# Editing a helical minibinder against a bacterial winged helix protein

A lone phenylalanine stands out in the mostly helical site examined here, on a bacterial winged helix DNA-binding domain-containing protein. All structures and binding effects described were computed, and none was measured.

Target sequence: MVKTRPAFNPIVHPAHRLQICSFLAGVKEGEFRPLREELGVSDSVLSKQLRILEEAGYVALRKAPVAGKGRVRTWITLTRPGKRALESHIAALHRMTRGALPVA

Starting minibinder, 89 residues: MTELQKLSEEEFLKYLKKFERKVLRKVKRDVKKGISEKTINQRILVAFYLLAEEATPEQKKHINKAYQKRLRIAKRLVKEYEAKQKKKQ

Backbone model:
Amino acid sequence: MVKTRPAFNPIVHPAHRLQICSFLAGVKEGEFRPLREELGVSDSVLSKQLRILEEAGYVALRKAPVAGKGRVRTWITLTRPGKRALESHIAALHRMTRGALPVA
Amino acid sequence: MTELQKLSEEEFLKYLKKFERKVLRKVKRDVKKGISEKTINQRILVAFYLLAEEATPEQKKHINKAYQKRLRIAKRLVKEYEAKQKKKQ
């Protein structure tokens, strides 16, 4: 059993990347368009954030054609290192807030 | 000064209620998809944490109360979903 130790992660901390990781943690893989809609951002904003996460090793992108459509869809998976980074970051946020939000 | 911080108290409370409704809709969706309570709680935390980062200290007090309320409701919804799944067996 792996214990989650608090560790602040500056790659995961920015708002959109934190949202991306938390969404992906709940599914086997996410698709680009539903993730973009969940975040309420443009294609270019999401692409940039995913590239940063991919370079860090926290997400993996898979392109696959849609049967009979000729379009390619992008599927995104939170990697095992990405899951650990998210969980340790959340633990760090909880530790800073003593189990509540970081409020006064 | 963020846009959230510029709101009057009345405007902020209306905004927060709308924000809470959006979070609740996403929680209900997630519960129906069988997403774990742990993951649902993490998503709730992330949503309210990001809102709190834009808030004044007084606004954060309201946000924290709303956050705790959403956690209690999510726990209840997950229990209700699990009970329905047991009856289907």
């Amino acid at each position: 059993m792996v214990k989650t130790r608090p560790a602040f992660n500056p790659i995961v901390h920015p708002a959109h990347r934190l949202q991306i990781c938390s969404f992906l943690a709940g599914v086997k893989e996410g698709e680009f368009r539903p993730l973009r809609e969940e975040l309420g951002v443009s294609d270019s904003v999401l692409s940039k954030q995913l590239r940063i996460l991919e370079e860090a090793g926290y997400v993996a992108l898979r392109k696959a054609p849609v049967a009979g459509k000729g379009r390619v869809r992008t599927w995104i998976t939170l990697t095992r290192p990405g899951k650990r980074a998210l969980e340790s970051h959340i633990a760090a946020l909880h530790r800073m807030t003593r189990g509540a939000l970081p409020v006064a | 000064m963020t846009e959230l911080q510029k709101l009057s108290e009345e405007e902020f409370l209306k905004y927060l209620k709308k924000f809470e409704r959006k979070v609740l809709r996403k929680v209900k969706r997630d519960v129906k998809k069988g997403i774990s309570e742990k993951t649902i709680n993490q998503r709730i935390l992330v949503a309210f944490y990001l809102l709190a980062e834009e808030a004044t200290p007084e606004q954060k007090k309201h946000i924290n109360k709303a956050y705790q309320k959403r956690l209690r409701i999510a726990k209840r919804l997950v229990k209700e979903y699990e009970a329905k799944q047991k009856k289907k067996q």

The binder's second helix lay across the site, while its first formed salt bridges with target Glu38 and its third met the target's C-terminal tail. Each step edited the working design, the best binder predicted up to that point.

## 1. Q68D

Binder Gln68, on the third helix, grazed target Gly99 and Ala100. Placed in the starting design, Q68D left predicted binding about where it was. The aspartate made no steady target contact, suggesting that the original touch mattered little. The edit was not kept.

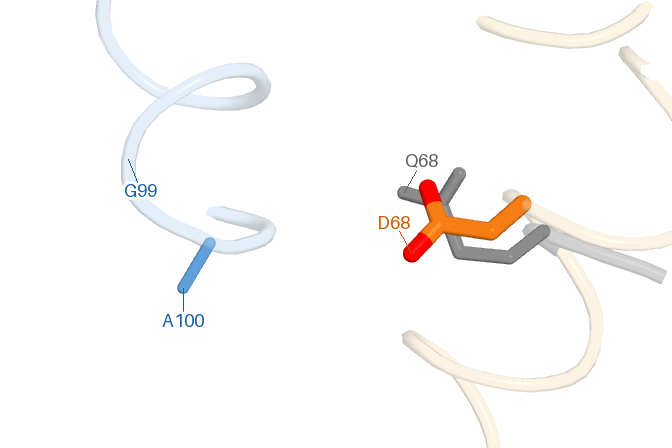
Q68D beside target Gly99 and Ala100, with the old side chain gray, the new one orange and target residues blue. Dashes in these pictures mark polar contacts in a single prediction; only those that persist from model to model count as bonds in the text.

## 2. Q42L

Binder Gln42, on the second helix, only brushed target Glu87. Q42L made the binder superior to the working design in predicted binding and was carried forward. The leucine rested against target Ser22 and Ile90, and binder Val46 also reached Ser22. A nonpolar side chain probably improved packing beside the isoleucine, at least in this background.

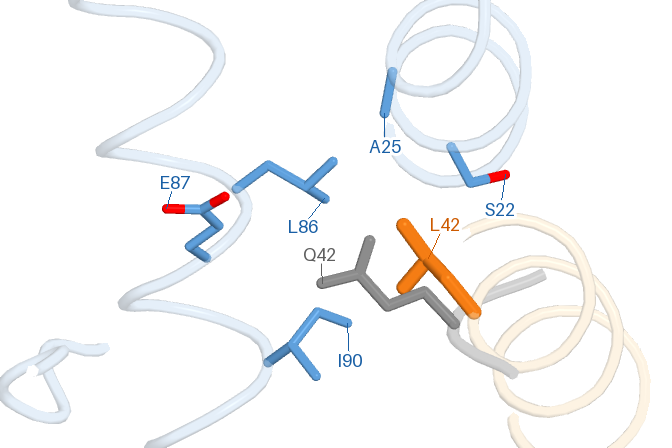
Q42L with target Ser22, Leu86, Glu87 and Ile90.

## 3. Y49W + L50A + A52Q

On the second helix, binder Tyr49 contacted target His13, Leu18, Leu93 and Pro102, binder Leu50 met target Ala15 and Gln19, and binder Ala52 had no steady partner. By the model's reckoning, the Y49W + L50A + A52Q variant was a far weaker binder, and it was discarded.

The tryptophan traded target Leu18 and Pro102 for Thr97 and Leu101, the alanine scarcely reached target Ala15, and the glutamine skimmed target Leu101. An ill-fitting larger ring or the lost leucine packing could have been responsible, but neither was tested alone.

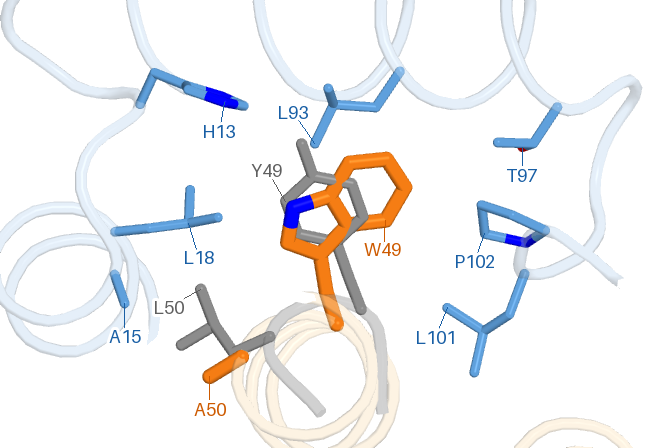
Y49W + L50A with target His13, Ala15, Leu18, Leu93 and Pro102.

## 4. R43E

Binder Arg43, on the second helix, hydrogen-bonded to the backbone of target Ser22 and Phe23 and leaned on that phenylalanine. In the model, R43E rendered the binder far less sticky toward the target, so arginine stayed. The variant could not be placed on the target with confidence. Glutamate cannot donate hydrogen bonds to backbone carbonyls, and its negative charge was plausibly unwelcome near them.

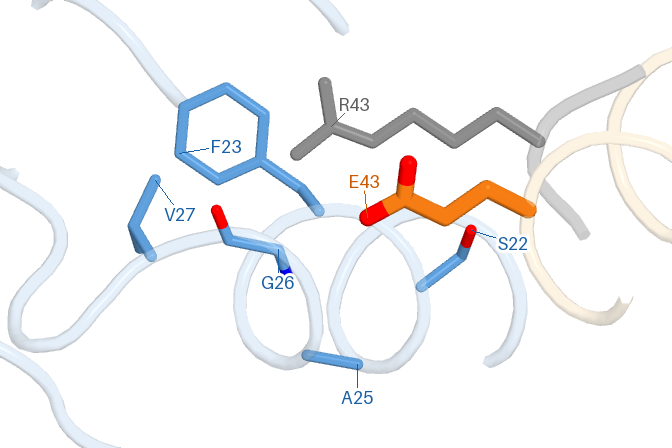
R43E with target Ser22, Phe23 and Gly26.

## 5. R43N + L45F + T56N

Binder Arg43 held the target backbone, nearby Leu45 touched target His94, and the binder's loop residue Thr56 made no steady contact. Introduced together, R43N + L45F + T56N left computed binding essentially unchanged and were not adopted.

Binder Asn43 hydrogen-bonded to target Ser22, the phenylalanine spread over target Ile90, Leu93, His94 and Leu101, and binder Asn56 stayed clear. Binder Leu42 and Val46 gained packing, but both salt bridges to target Glu38 disappeared. Gains and losses may have cancelled.

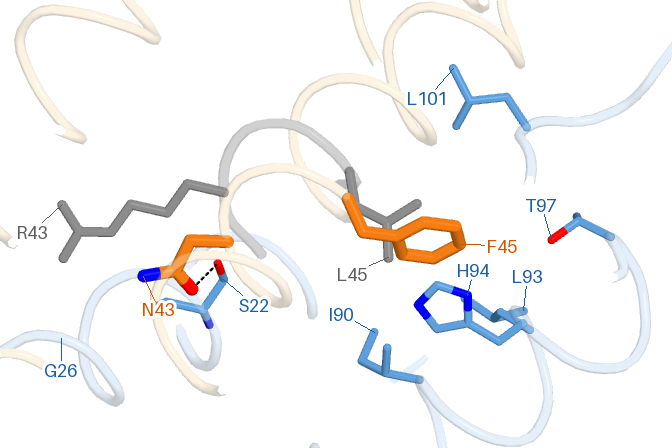
R43N + L45F with target Ser22, Ile90, Leu93 and His94.

## 6. L45F

This step changed only binder Leu45, the neighbour of target His94. In terms of predicted binding, L45F made the binder superior to the working design, and it was retained. The ring covered target Ile90, Leu93 and His94, while binder Ile35 gained target Gly26 and binder Leu42 gained target Leu86.

The broad aromatic face apparently filled this largely nonpolar patch better than leucine. By inference, the other edits in step 5, most likely R43N, had offset that benefit.

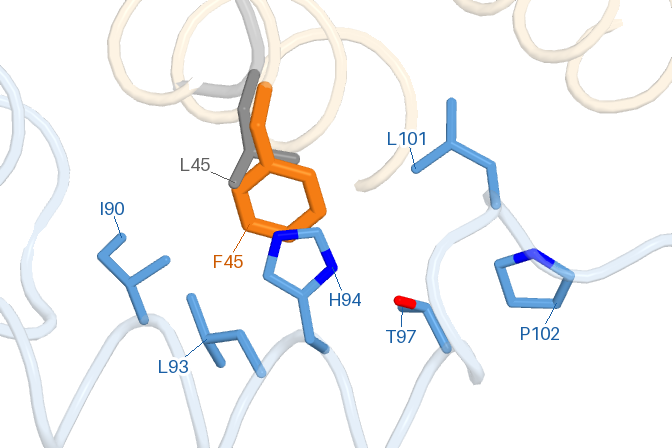
L45F with target Ile90, Leu93 and His94.

## 7. L42Q

Binder Leu42 now lay against target Ser22, Leu86 and Ile90, and L42Q restored the starting residue. The model reckoned this variant about as good a binder as the working design, which kept its leucine. Glutamine retained only target Ile90, but binder Tyr49 and Asn64 picked up target Leu101 and Pro102, respectively. Those contacts, or the presence of binder Phe45, may explain why leucine mattered less than in step 2.

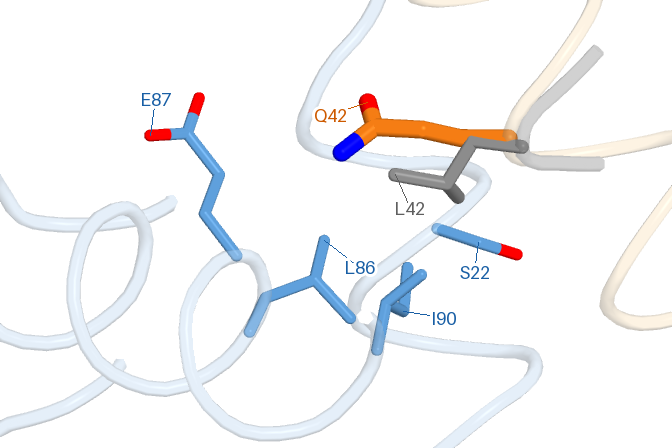
L42Q with target Ser22, Leu86 and Ile90.

## 8. F45R

Binder Phe45 covered target Ile90, Leu93 and His94. As modelled, F45R rendered the binder much less sticky and was rejected. The arginine met target Val103 instead, the binder shifted its pose, and its Tyr49 exchanged target His13 for Leu18. The nonpolar patch probably could not accommodate a charge.

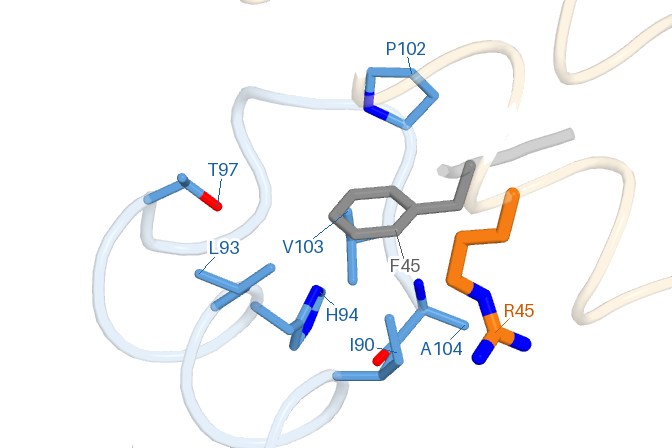
F45R with target Ile90, Leu93, His94 and Val103.

## 9. F45M

F45M replaced the same ring, on the same three target residues, with a flexible nonpolar chain. In the working design it shifted predicted binding unfavorably, so phenylalanine remained. Methionine kept target Ile90 and reached Leu101 but gave up Leu93 and His94. Hydrophobicity alone seemed insufficient without the ring's breadth and rigidity.

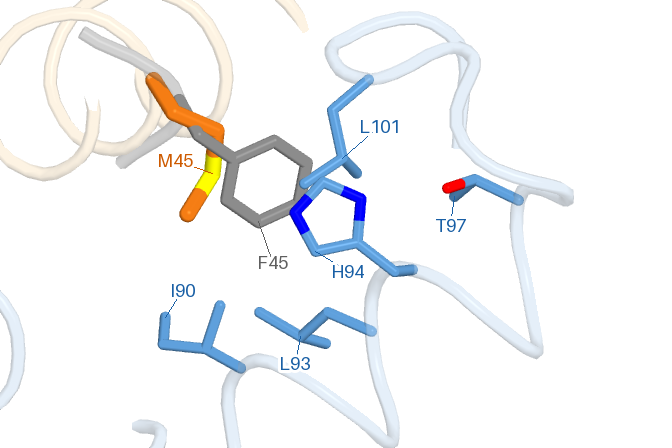
F45M with target Ile90, Leu93, His94 and Leu101.

## 10. I35Y + F45V + Y67T

Binder Ile35, in a loop, touched target Gly26, and binder Phe45 occupied its patch. On the third helix, binder Tyr67 grazed target His94, Ala100 and Leu101. I35Y + F45V + Y67T was predicted to make the binder far inferior and was dropped.

The new tyrosine rested on target Val27, but the valine merely brushed target Val103 and Ala104, and the threonine target Leu101 and Pro102. Binder Arg43 also lost its hydrogen bond to target Ser22. Removing the phenylalanine was a likely contributor, given steps 8 and 9, although the other edits may have shared the cost.

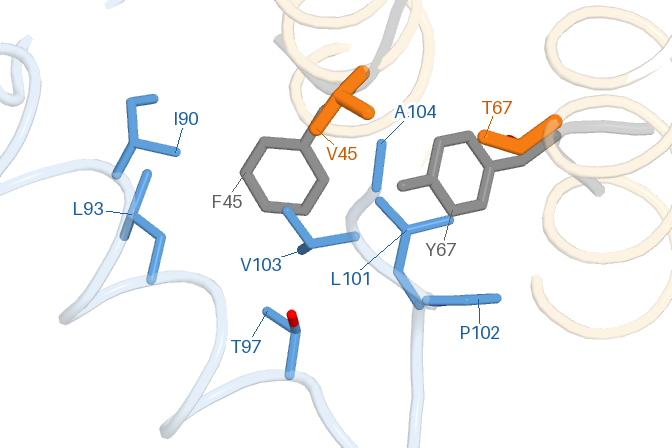
F45V + Y67T with target Ile90, Leu93, Leu101 and Pro102.

## 11. Y67R

Binder Tyr67, lightly touching target His94, Ala100 and Leu101, was next edited alone. By the model's estimate, the Y67R variant bound about as well as the working design, and it was not kept. The arginine hydrogen-bonded to the backbone of target Gly99, while binder Ile35 lost target Gly26. A bond to the tail may have gained little in competition with water.

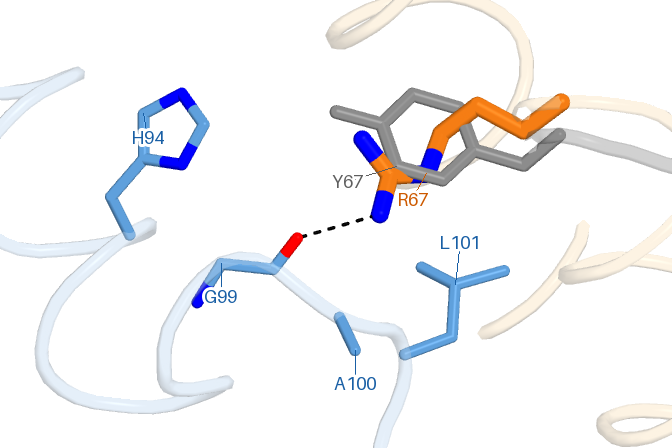
Y67R with target His94, Gly99, Ala100 and Leu101.

## 12. T39L + K60L + N64W

Binder Thr39, on the second helix, skimmed target Ala25 and Gly26. On the third, binder Lys60 brushed target Pro102, and binder Asn64 lay against target Leu101 and hydrogen-bonded to its backbone. In the calculation, T39L + K60L + N64W rendered the binder less sticky and was set aside.

Binder Leu39 settled onto target Ala25 and Gly26, and binder Leu60 onto target Leu101 and Pro102. The tryptophan still touched Leu101, without the hydrogen bond. That loss may have outweighed the added packing, though the edits' effects could not be separated.

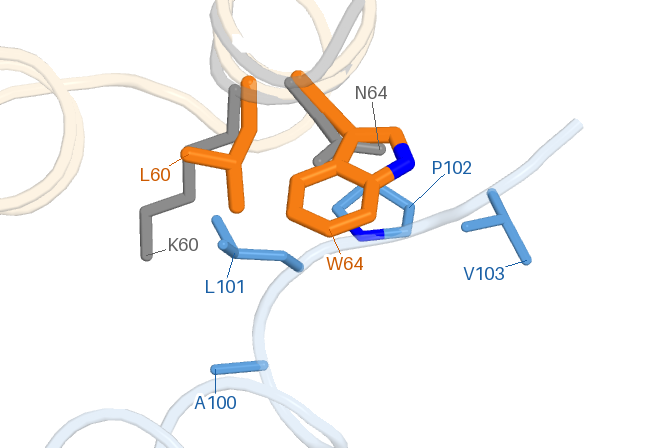
K60L + N64W with target Leu101, Pro102 and Val103.

## 13. E10K + A47L + L50N

Binder Glu10, on the first helix, and Ala47, on the second, had no steady target contacts, whereas binder Leu50 met target Ala15, Leu18 and Gln19. Placed in the working design, E10K + A47L + L50N shifted predicted binding favorably, and all three edits were carried forward.

The new leucine and binder Val46 both gained target Gln19. The asparagine sat against target Ala15 and hydrogen-bonded to its backbone, while the lysine found no steady partner. Packing plausibly passed to position 47 as position 50 added a polar anchor, but no single edit could be credited.

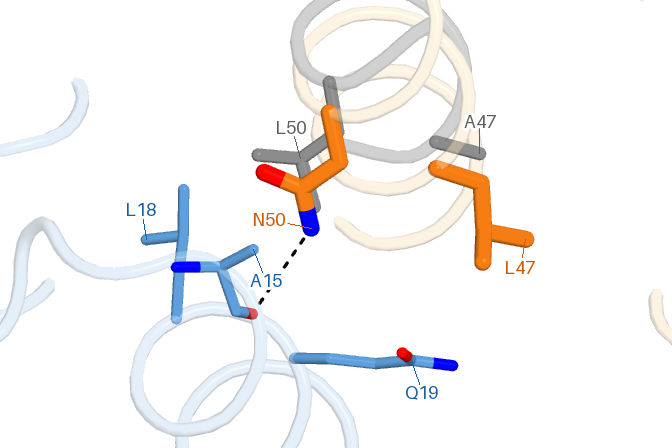
A47L + L50N with target Ala15, Leu18 and Gln19.

## 14. L42T + F45G + Y49V

Along the second helix, binder Leu42 met target Ser22 and Ile90, binder Phe45 covered its patch, and binder Tyr49 touched target His13, Leu93, Leu101 and Pro102. L42T + F45G + Y49V made the binder greatly inferior in expected binding and was discarded.

Threonine and glycine managed only glancing contacts, and valine kept just target Pro102. Binder Leu47 also lost target Gln19. Shrinking three side chains on one helical face probably hollowed out the interface, and glycine may have loosened the helix.

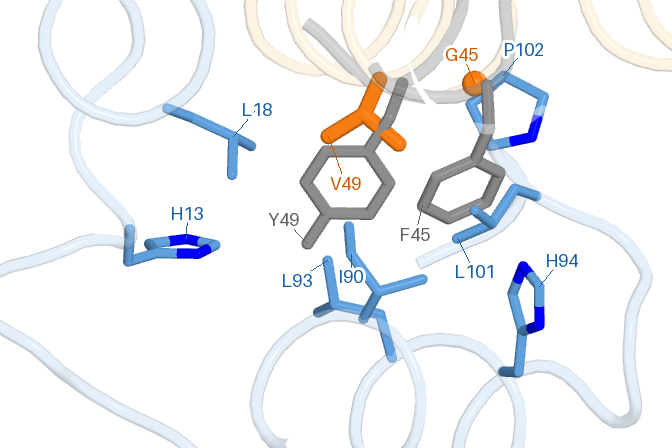
F45G + Y49V with target His13, Ile90, Leu93, His94 and Pro102.

## 15. K18R

Binder Lys18, on the first helix, made no lasting contact with the target. The model judged the K18R variant about as good a binder as the working design, which stood unchanged. Arginine likewise found no partner, consistent with a charge-preserving exchange outside the interface.

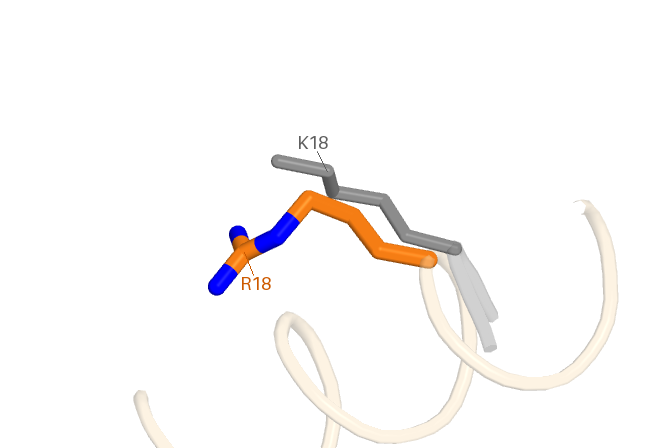
K18R, with no target residue near enough to be drawn.

## 16. K60V

Binder Lys60 grazed target Pro102 and Ala104. As computed, K60V rendered the binder neither appreciably more nor less sticky, and it was not retained. Valine nestled against target Leu101, Pro102 and Val103, and binder Pro57 also reached Val103. These added contacts did not explain the flat result.

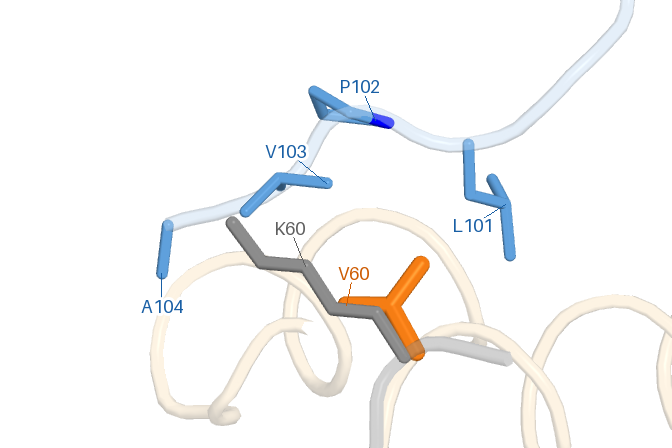
K60V with target Leu101, Pro102, Val103 and Ala104.

## 17. I63A

Binder Ile63, on the third helix, only just reached target Leu101. I63A left predicted binding roughly where it was and was not adopted. Alanine preserved the faint touch, suggesting that the larger side chain had added little.

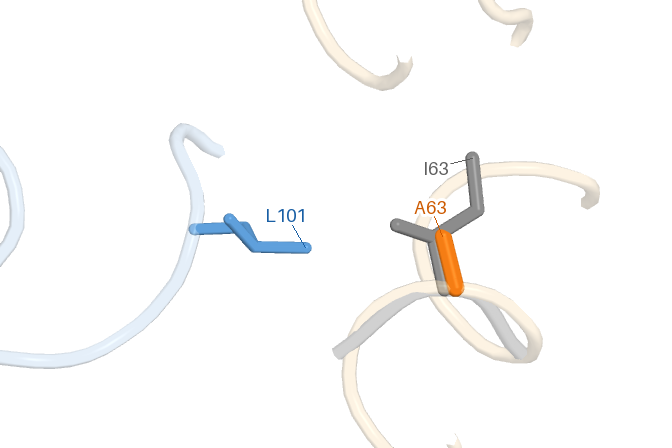
I63A with target Leu101.

## The final design and what the target wants

The best design overall came from step 13 and carried E10K + Q42L + L45F + A47L + L50N. It was predicted to bind far better than the starting design, and its interface was modelled with confidence.

Final sequence: MTELQKLSEKEFLKYLKKFERKVLRKVKRDVKKGISEKTINLRIFVLFYNLAEEATPEQKKHINKAYQKRLRIAKRLVKEYEAKQKKKQ

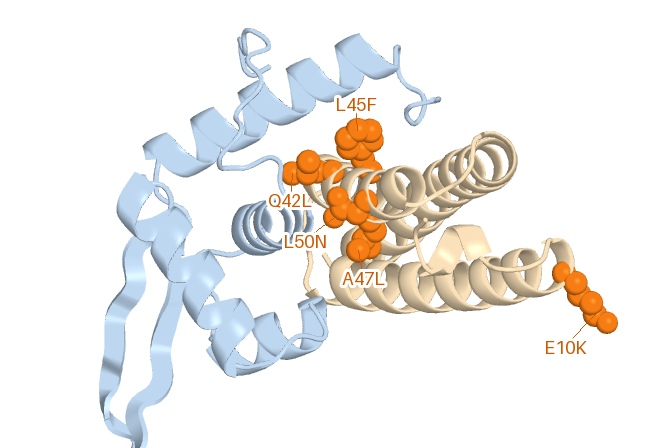
The final complex, with the target pale blue, the binder pale orange and side chains differing from the start as orange spheres.

The predictions favored an interface carried by the binder's second helix. Position 45 did best with phenylalanine over target Ile90, Leu93 and His94, and position 43 with arginine bonded to the backbone of target Ser22 and Phe23. Leucine suited position 42, although its advantage faded once the phenylalanine was present. On the evidence of combined edits only, the predictions also favored tyrosine at 49, leucine at 47 against target Gln19, and asparagine at 50 bonded to target Ala15. Binder Lys26 and Arg29 paired with target Glu38 but were never varied.

The predictions argued against an acidic residue at 43, a charged, flexible or small one at 45, and shrinking the central side chains together. Single edits facing the target's tail brought no computed benefit, even when they added contacts.